Designing an antibody Fv against a prevent-host-death antitoxin

The target is a type II toxin-antitoxin system prevent-host-death family antitoxin from a Chloroflexota bacterium.

Target sequence: MEHVIPSGALRRQPGICLARAAQGETFVVLRHGRPIAILRPPRDEDVTERRSATLLWRNLRELLSEGQRKALLITWYGMGTAVLEPLPSNWEEGDEL

Starting heavy and light chains, each numbered sequentially: VH: QVQLVQSGAEVKKPGSSVKVSCKASGGYLSVQRVSWVRQAPGQGLEWMGWILSQLGKINYAQKFQGRVIITADESSNTAYMELNSLKSEDTAVYYCAKAPLMYDSSRPRLVFTPEDIWGQGTMVTVSS VL: DIVLTQTPLSLPVSLGDQASISCRSSQSLLDSDGNNELHWYLQKPGQSPKLLIYKASNRYSGVPDRFSGSGSGTDFTLKISRVEAEDLGVYFCSQDYNKRTITFGAGTKLELK

A model of the two together, with the target as the first chain:
């Protein structure tokens, strides 16, 4: 079982969230109580578009909107630290409803 | 590990109100189901209600509907319970407890686990 | 409301005894996912409740394997294979079947003879 974070945590504590993902944690990102995306550790096989971690506090809304449609490798000082990606296609509504 | 720290004991007169706070030392209470549960001296546990503030959801036990107000402040990571029109039978220890909302990656969905972390309790004494 | 009836309300034991506590629900707690939404807590004297067993039979982290939960639907049992002094206190069953309301049993006091 993995953790859930509100989307605002990515803006307020981006370094903490990215560090936890880099250390192996997977998060479901909630916005207005709805799951919208997954933040997970990067894997060696990931081939995806790169985005700077500075977008977490400069333009979070746009970054999350893009991450809902395709996987994005989030880079911090040029190093990939996490992947922001869409919910799995087999996502089911759960206890949050 | 997350801790829930509650405000200190209170002595109240009948007819007054009390507001108990519950601050989390980490994590995000806004994505947790935060329950308030009370226990009168020598008695069992009585659920009062819960809040899940990210969803804007609040549920109260029918017995307390109209007398209890549960709120949360995301910026301070604190939940509150206010009980109005106090009576002597409201003398109890009041606990906050959280039930985490977790991701099941094997069957992708969110699920609650039951209340796994409890505050230390706040004694509220109502006497004239 | 879903009512939980615990028996016995008081259970005197000697250390080393096997103990068994029953919780009966006024309606089935088995959800469509096949989970029984019945949980067990221990409250030691002067302490907050602590989660022991969740979803009828799953031990919470750090709980000794002398504790076991069983049952399905409306009838549930908590067993302690060999009671130790640290196990004394009040045991509560709890349910959150519909995720809207929570109820507790009245409690079972496990105490020395």
């Amino acid at each position: 079982m993995e953790h859930v974070i509100p989307s605002g945590a990515l803006r307020r504590q981006p370094g903490i969230c990215l560090a936890r993902a880099a250390q192996g944690e997977t998060f479901v990102v909630l916005r207005h109580g709805r799951p919208i995306a997954i933040l997970r550790p990067p894997r060696d096989e990931d081939v995806t578009e790169r985005r700077s971690a500075t977008l977490l506090w400069r333009n979070l809304r746009e970054l999350l909107s893009e991450g809902q449609r395709k996987a994005l490798l989030i880079t911090w000082y040029g190093m990939g630290t996490a992947v922001l990606e869409p919910l799995p296609s087999n996502w089911e509504e759960g206890d949050e409803l | 590990q997350v801790q829930l720290v509650q405000s200190g004991a209170e002595v109240k007169k009948p007819g007054s109100s009390v507001k108990v706070s519950c601050k989390a030392s980490g994590g995000y209470l806004s994505v947790q189901r935060v329950s308030w549960v009370r226990q009168a001296p020598g008695q069992g546990l009585e659920w009062m209600g819960w809040i899940l503030s990210q969803l804007g959801k609040i549920n109260y036990a029918q017995k307390f509907q109209g007398r209890v107000i549960i709120t949360a402040d995301e910026s301070s990571n604190t939940a509150y319970m206010e009980l109005n029109s106090l009576k002597s039978e409201d003398t109890a220890v009041y606990y906050c407890a959280k039930a985490p909302l977790m991701y099941d990656s094997s069957r992708p969905r969110l699920v609650f686990t039951p209340e796994d972390i409890w505050g230390q309790g706040t004694m509220v004494t109502v006497s004239s | 409301d879903i009512v939980l009836t615990q028996t016995p309300l008081s259970l005197p034991v000697s250390l080393g005894d096997q103990a068994s506590i029953s919780c009966r629900s006024s309606q089935s707690l088995l959800d469509s996912d096949g989970n029984n939404e019945l949980h067990w807590y221990l409250q030691k004297p002067g302490q907050s409740p602590k989660l022991l067993i969740y979803k009828a039979s799953n031990r919470y982290s750090g709980v000794p394997d002398r504790f076991s939960g069983s049952g399905s639907g409306t009838d549930f049992t908590l067993k302690i294979s060999r009671v130790e002094a640290e196990d004394l206190g009040v045991y509560f069953c709890s349910q959150d079947y519909n995720k809207r309301t929570i109820t507790f049993g009245a409690g079972t006091k496990l105490e020395l003879k």

Every structure and binding outcome here is a prediction, with no measurement behind it.

1. Heavy Gln54 makes a backbone hydrogen bond with target Gly33, and heavy Arg107 forms a salt bridge with target Glu92. What happens with phenylalanine in place of Gln54 and threonine in place of Arg107? The variant is predicted to bind more weakly than the starting design. In a different pose, Phe54 meets target Arg34, Pro35, Trp91 and Leu97, while Thr107 finds no steady partner. Either substitution could be responsible.

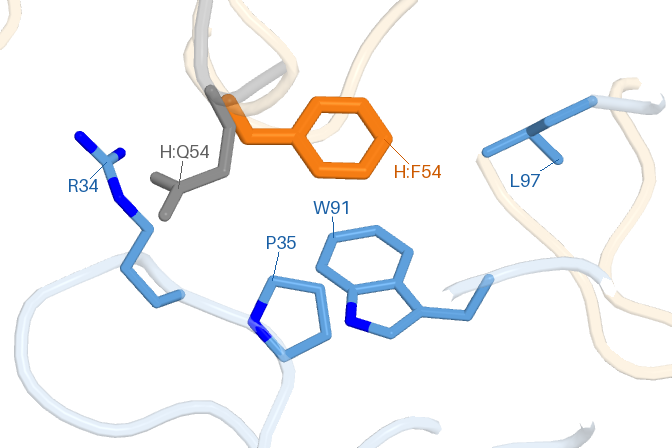
Phenylalanine in place of heavy Gln54 near target Arg34, Pro35, Trp91 and Leu97, with the old binder laid onto the new pose (old side chain gray, new orange, target blue). In every panel, a dashed line is a polar contact in that particular model; the description keeps to bonds found in a majority of the models.

2. Heavy Tyr28 touches target Ile5, Pro6, Ala9 and Gln13; heavy Tyr103 lies against target Glu2, Thr26, Val28, Ile38 and Trp91; heavy Arg109 meets target Glu92. How do lysine, histidine and serine fare in their respective places? Predicted affinity is far lower, and no reliable pose emerges. Losing Tyr103's broad, largely hydrophobic contact is one plausible cause.

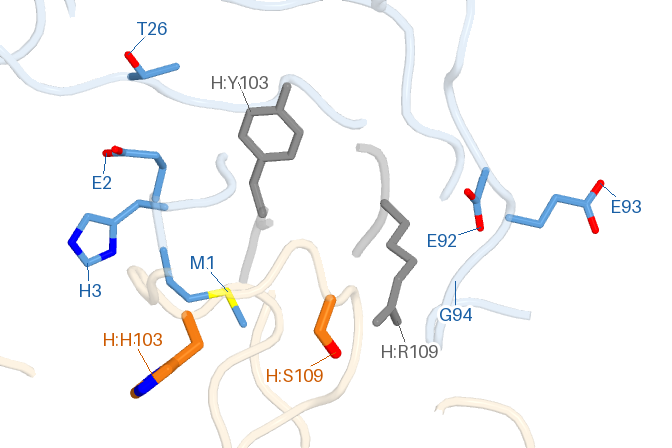
Heavy His103 and Ser109 laid onto the earlier pose, near target Glu2, His3, Thr26 and Glu92.

3. Heavy Leu110 rests against target Val28, Trp91 and Glu96, its backbone bonded to target Asp95. What about glutamine in place of Leu110, with tyrosine in place of heavy Arg109, the neighbor of target Glu92? The pair scores far below the incumbent, the best design so far. Its placement is uncertain, but a polar amide may suit leucine's greasy site poorly.

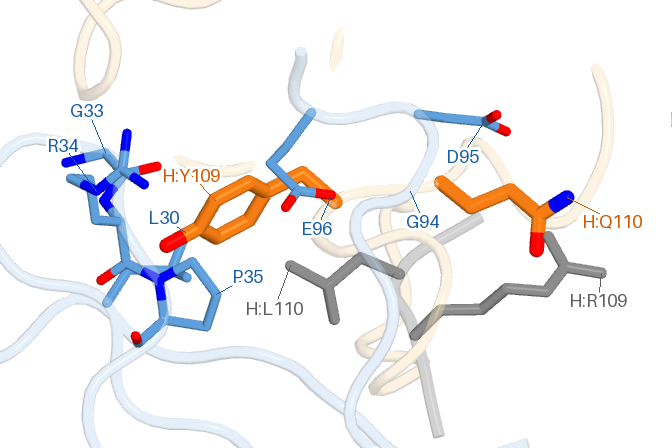
Heavy Tyr109 and Gln110 laid onto the earlier pose, near target Leu30, Pro35, Asp95 and Glu96.

4. Heavy Met102 touches target Met1, Glu2 and His3. What follows from leucine in place of Met102, lysine in place of heavy Arg109 and phenylalanine in place of heavy Leu110, all conservative substitutions? The variant is expected to be a weaker binder. Leu102 loses target Glu2, Lys109 leaves target Glu92, and Phe110 moves from target Val28 and Trp91 to Leu30 and Pro35. Heavy Arg107's salt bridge also disappears, suggesting that this loop, CDR-H3, is sensitive to shape.

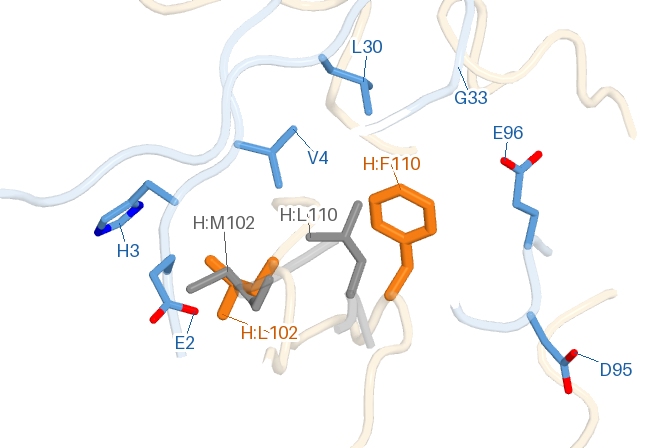
Heavy Phe110 and Leu102 near target Glu2, His3, Val4 and Leu30.

5. What does leucine in place of heavy Arg107, the salt-bridge partner of target Glu92, do alone? It is computed to be unfavorable. Leu107 only grazes target Asn90 and Glu92. Heavy Arg109 takes over the bridge, but heavy Leu110 and Phe112 lose their backbone bonds to target Asp95, so Arg107 may help position the whole loop.

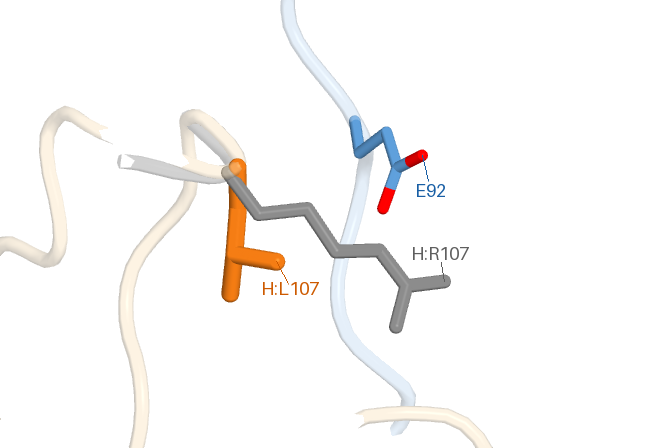
Leucine in place of heavy Arg107 beside target Glu92.

6. Heavy Val31 contacts target Val4, Pro6 and Leu30, and light Lys99 pairs with target Asp95. How does glycine in place of each fare, with methionine in place of heavy Leu110 by target Val28 and Trp91? The variant is predicted to bind far more weakly and cannot be placed with confidence. The glycines remove a hydrophobic contact and a charge pair, so methionine need not be the cause.

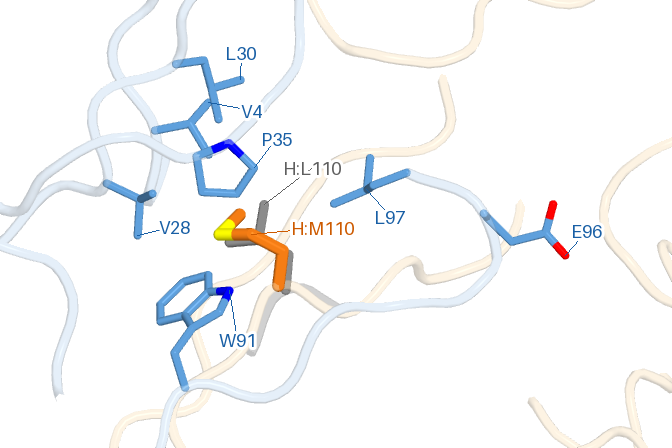
Methionine in place of heavy Leu110 near target Val4, Val28, Leu30 and Trp91.

7. Heavy Tyr28 hydrogen-bonds to target Gln13, and heavy Gln54 to the backbone of target Gly33. What comes of histidine in place of Tyr28 and serine in place of Gln54? Predicted affinity is higher, and this variant becomes the incumbent. His28 keeps target Pro6 and Ala9 and hydrogen-bonds to target Glu2, while Ser54 brushes target Leu30, His32 and Gly33. Heavy Tyr103 gains a backbone bond to target His3. The smaller residues may fit better, though their contributions cannot be separated.

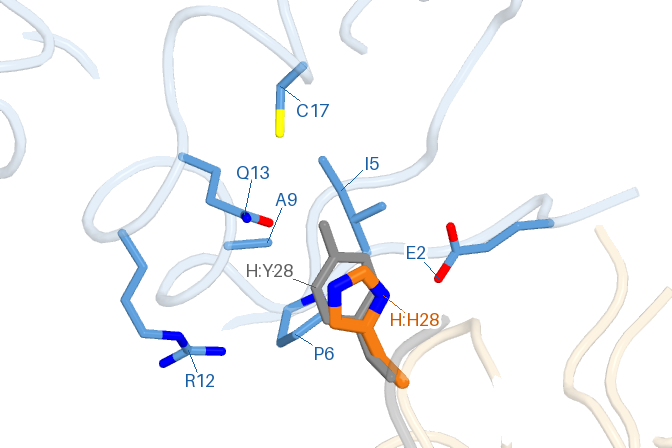
Histidine in place of heavy Tyr28 near target Glu2, Pro6, Ala9 and Gln13.

8. Heavy Ser54 sits loosely by target Leu30, His32 and Gly33. What if alanine stands in its place? The substitution is computed to be favorable and is carried forward. The backbone hydrogen bond to target Gly33 returns, and a methyl group probably suits the neighborhood of Leu30 better than a hydroxyl.

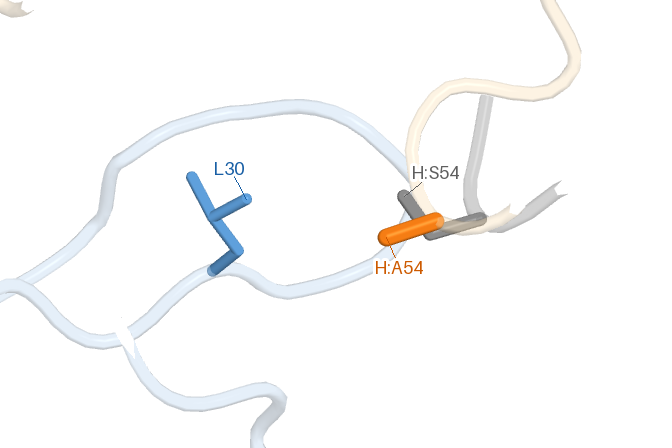
Alanine in place of heavy Ser54 beside target Leu30.

9. Heavy Gln32 and Ser106 have no steady target contact, while heavy Val111 now touches target Asp95. What about asparagine in place of Gln32, glutamate in place of Ser106 and lysine in place of Val111? The variant scores above the incumbent, and all three are kept. Lys111 adds a salt bridge to target Asp95, whereas Asn32 and Glu106 still lack lasting partners. The charge pair is the likeliest explanation, though it is not tested alone.

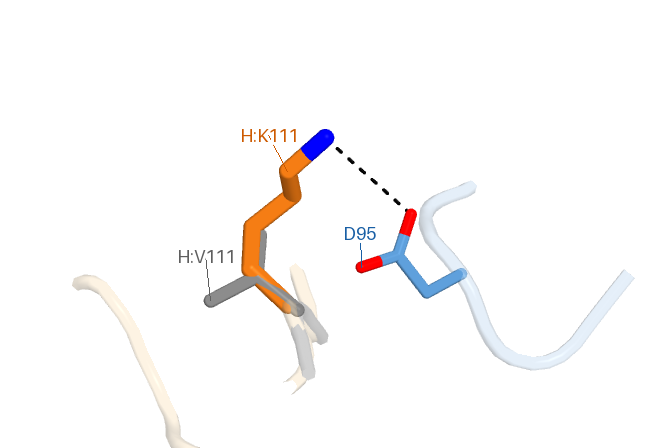
Lysine in place of heavy Val111 beside target Asp95.

10. Heavy Gly27 skims target Glu2, and heavy Leu110 now contacts target Val4 as well as Val28, Trp91 and Glu96. How do histidine in place of Gly27 and glycine in place of Leu110 fare? This is expected to be a much weaker binder, with no dependable pose. Removing leucine's side chain probably empties a hydrophobic site, although His27 may contribute.

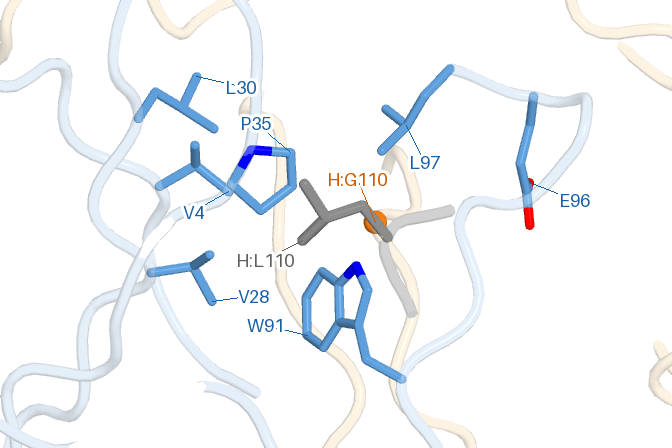
Glycine in place of heavy Leu110 near target Val4, Val28, Leu30 and Trp91.

11. Heavy Leu101 touches target Asp95; heavy Pro108 nestles against target Pro88, Asn90 and Trp91, its backbone bonded to target Glu92. What happens with asparagine in place of Leu101 and aspartate in place of Pro108? Predicted affinity is far lower, and the binder's position is unresolved. Aspartate gives up proline's rigid ring and brings negative charge near an acidic stretch, either of which could hurt.

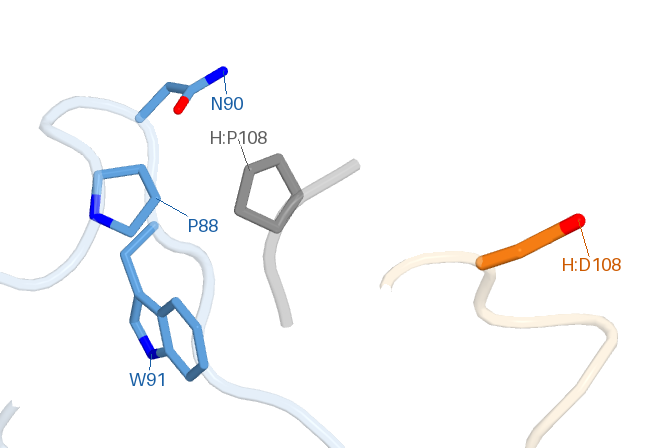
Heavy Asp108 laid onto the earlier pose, near target Pro88, Asn90 and Trp91.

12. Heavy Leu101 and Phe112 both lie against target Asp95. What does phenylalanine in place of Leu101, with glycine in place of Phe112, achieve? The pair is computed to be strongly unfavorable. Phe101 turns to target Leu97, and Gly112 keeps only the backbone bond to Asp95. Light Asp33 comes close to that same target aspartate, so lost packing and charge repulsion may both matter.

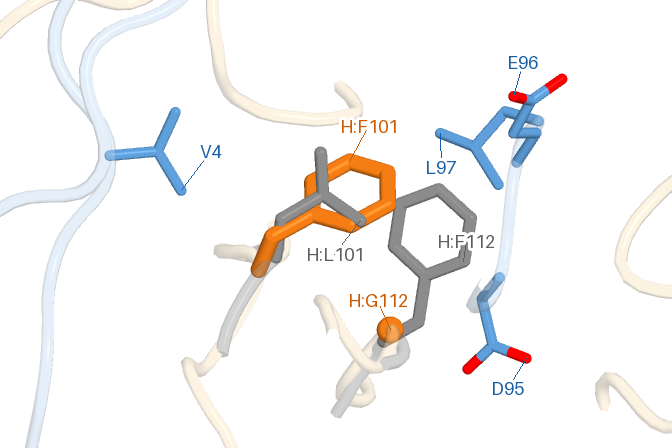
Heavy Phe101 and Gly112 near target Val4, Asp95, Glu96 and Leu97.

13. Heavy Gly27 lightly touches target Glu2, as heavy Ala54 now does target Leu30 and Gly33. What about arginine in place of Gly27 and phenylalanine in place of Ala54? The variant scores far below the incumbent. Arg27 bridges to target Glu25 but approaches the like-charged target Arg20, and Phe54 leans on target Leu30. Heavy His28 loses its side-chain hold on target Glu2 and Pro6, suggesting that the added bulk displaces useful contacts.

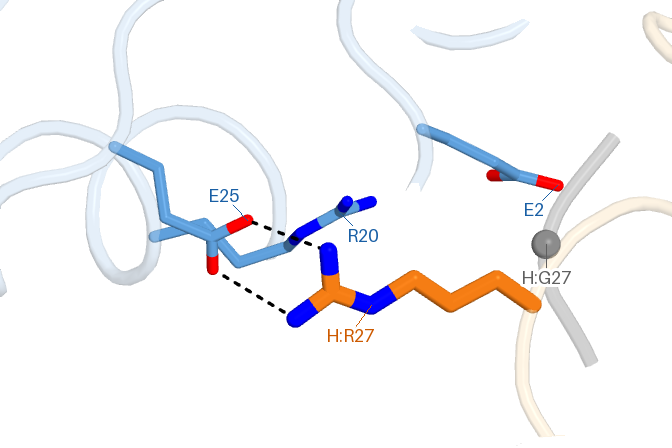
Arginine in place of heavy Gly27 near target Glu2, Arg20 and Glu25.

14. Heavy Ala54 borders target Gly33, and heavy Lys111 pairs with target Asp95. How do threonine in place of Ala54 and isoleucine in place of Lys111 compare? The variant is predicted to bind more weakly. Thr54 presses against Gly33, and Ile111 still touches Asp95 but cannot form a salt bridge. This fits a role for lysine's charge, though threonine may share the cost.

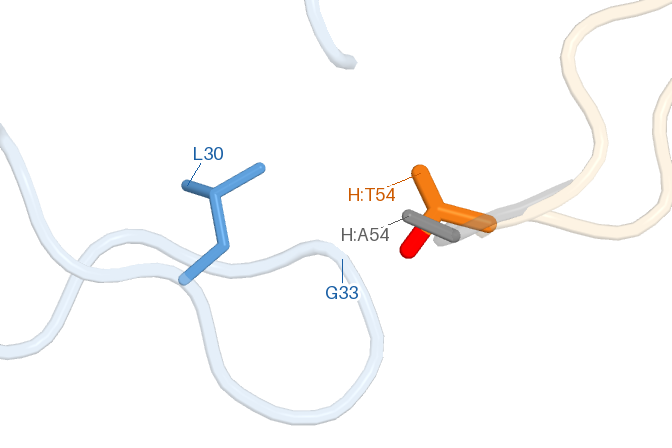
Threonine in place of heavy Ala54 near target Leu30 and Gly33.

15. Heavy Pro108 sits among target Pro88, Asn90 and Trp91. What does tryptophan in its place do alone? Predicted affinity is far lower, and no trustworthy pose is found. Together with the aspartate variant, this suggests that the site needs proline's compact shape or its restraint on the backbone.

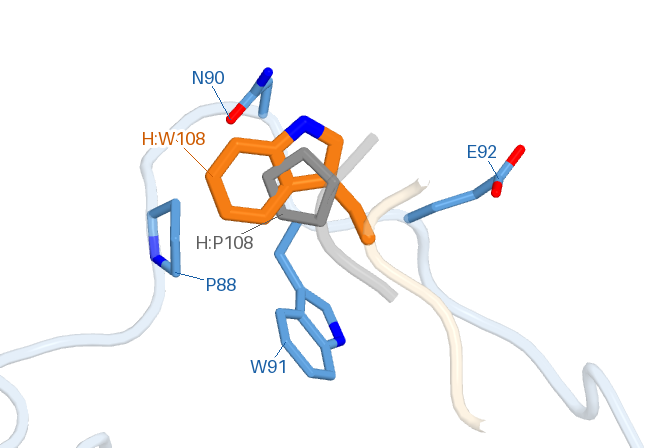
Tryptophan in place of heavy Pro108 near target Pro88, Asn90, Trp91 and Glu92.

16. Heavy Tyr103 covers target His3, Val28, Ile38 and Trp91, heavy Arg107 pairs with target Glu92, and heavy Phe112 holds target Asp95. What follows from leucine, tyrosine and lysine in their respective places? A much weaker binder is expected. Leu103 no longer reaches Val28 or Ile38, Tyr107 only brushes Glu92, and Lys112 leaves Asp95 to graze target Glu96. These losses probably add up.

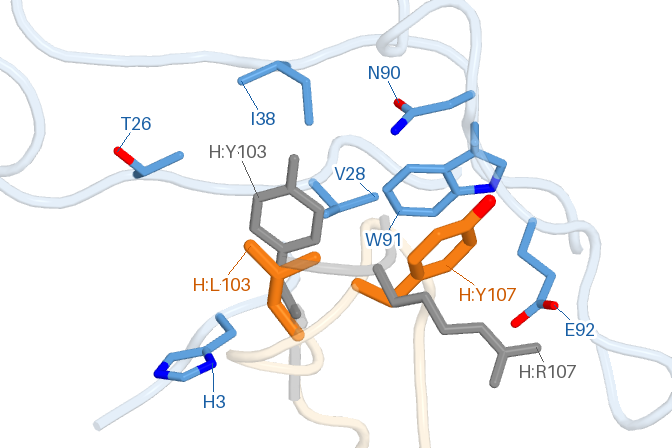
Heavy Leu103 and Tyr107 near target His3, Val28, Ile38, Trp91 and Glu92.

17. Heavy Ser30 makes only glancing contact with target Pro6. How does tyrosine in its place fare? It scores below the incumbent. The ring gains no firmer contact, and heavy Lys57 loses its hydrogen bond to the backbone of target Glu96. The local contacts do not explain that loss.

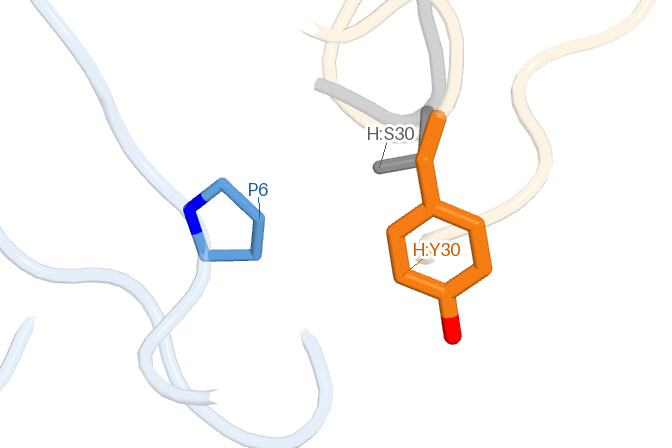
Tyrosine in place of heavy Ser30 beside target Pro6.

The best design is variant 9, which carries heavy His28, Asn32, Ala54, Glu106 and Lys111. It has a confidently modelled interface and is predicted to bind far more tightly than the starting design.

Final sequences: VH: QVQLVQSGAEVKKPGSSVKVSCKASGGHLSVNRVSWVRQAPGQGLEWMGWILSALGKINYAQKFQGRVIITADESSNTAYMELNSLKSEDTAVYYCAKAPLMYDSERPRLKFTPEDIWGQGTMVTVSS VL: DIVLTQTPLSLPVSLGDQASISCRSSQSLLDSDGNNELHWYLQKPGQSPKLLIYKASNRYSGVPDRFSGSGSGTDFTLKISRVEAEDLGVYFCSQDYNKRTITFGAGTKLELK

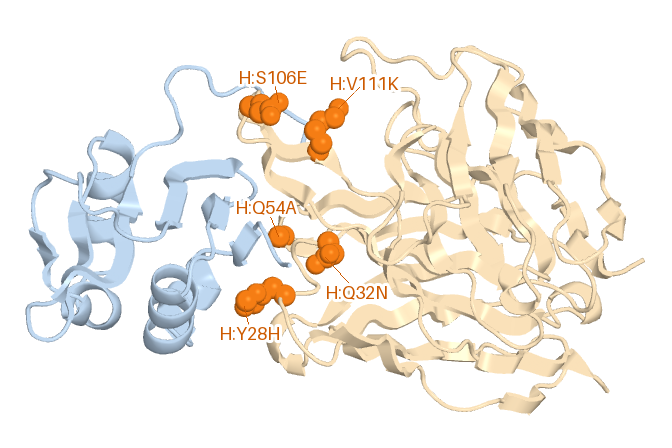
The final complex, with the target pale blue, the binder pale orange and side chains that differ from the start as orange spheres.

The predictions favor a binder whose CDR-H3 combines hydrophobic fit with positive charge. Heavy Tyr103 and Leu110 cover target Val28 and Trp91, and heavy Pro108 fits beside target Pro88. Heavy Arg107 pairs with target Glu92, while heavy Lys111 and light Lys99 pair with target Asp95, which heavy Phe112 also holds. Around this core, the favored design has heavy His28 by target Glu2, heavy Val31 on target Val4, Pro6 and Leu30, and a small alanine at heavy 54. Heavy Lys57 bonds to the target's terminal backbone, and heavy Glu74 pairs with target Arg12.

The clearest substitutions to avoid, each tested alone, are tryptophan at heavy 108, leucine at heavy 107 and tyrosine at heavy 30. Variants that replace heavy Tyr103, Leu110 or Phe112, or add bulk at heavy 27 or 54, also have lower predicted affinity, though that evidence comes only from combined substitutions.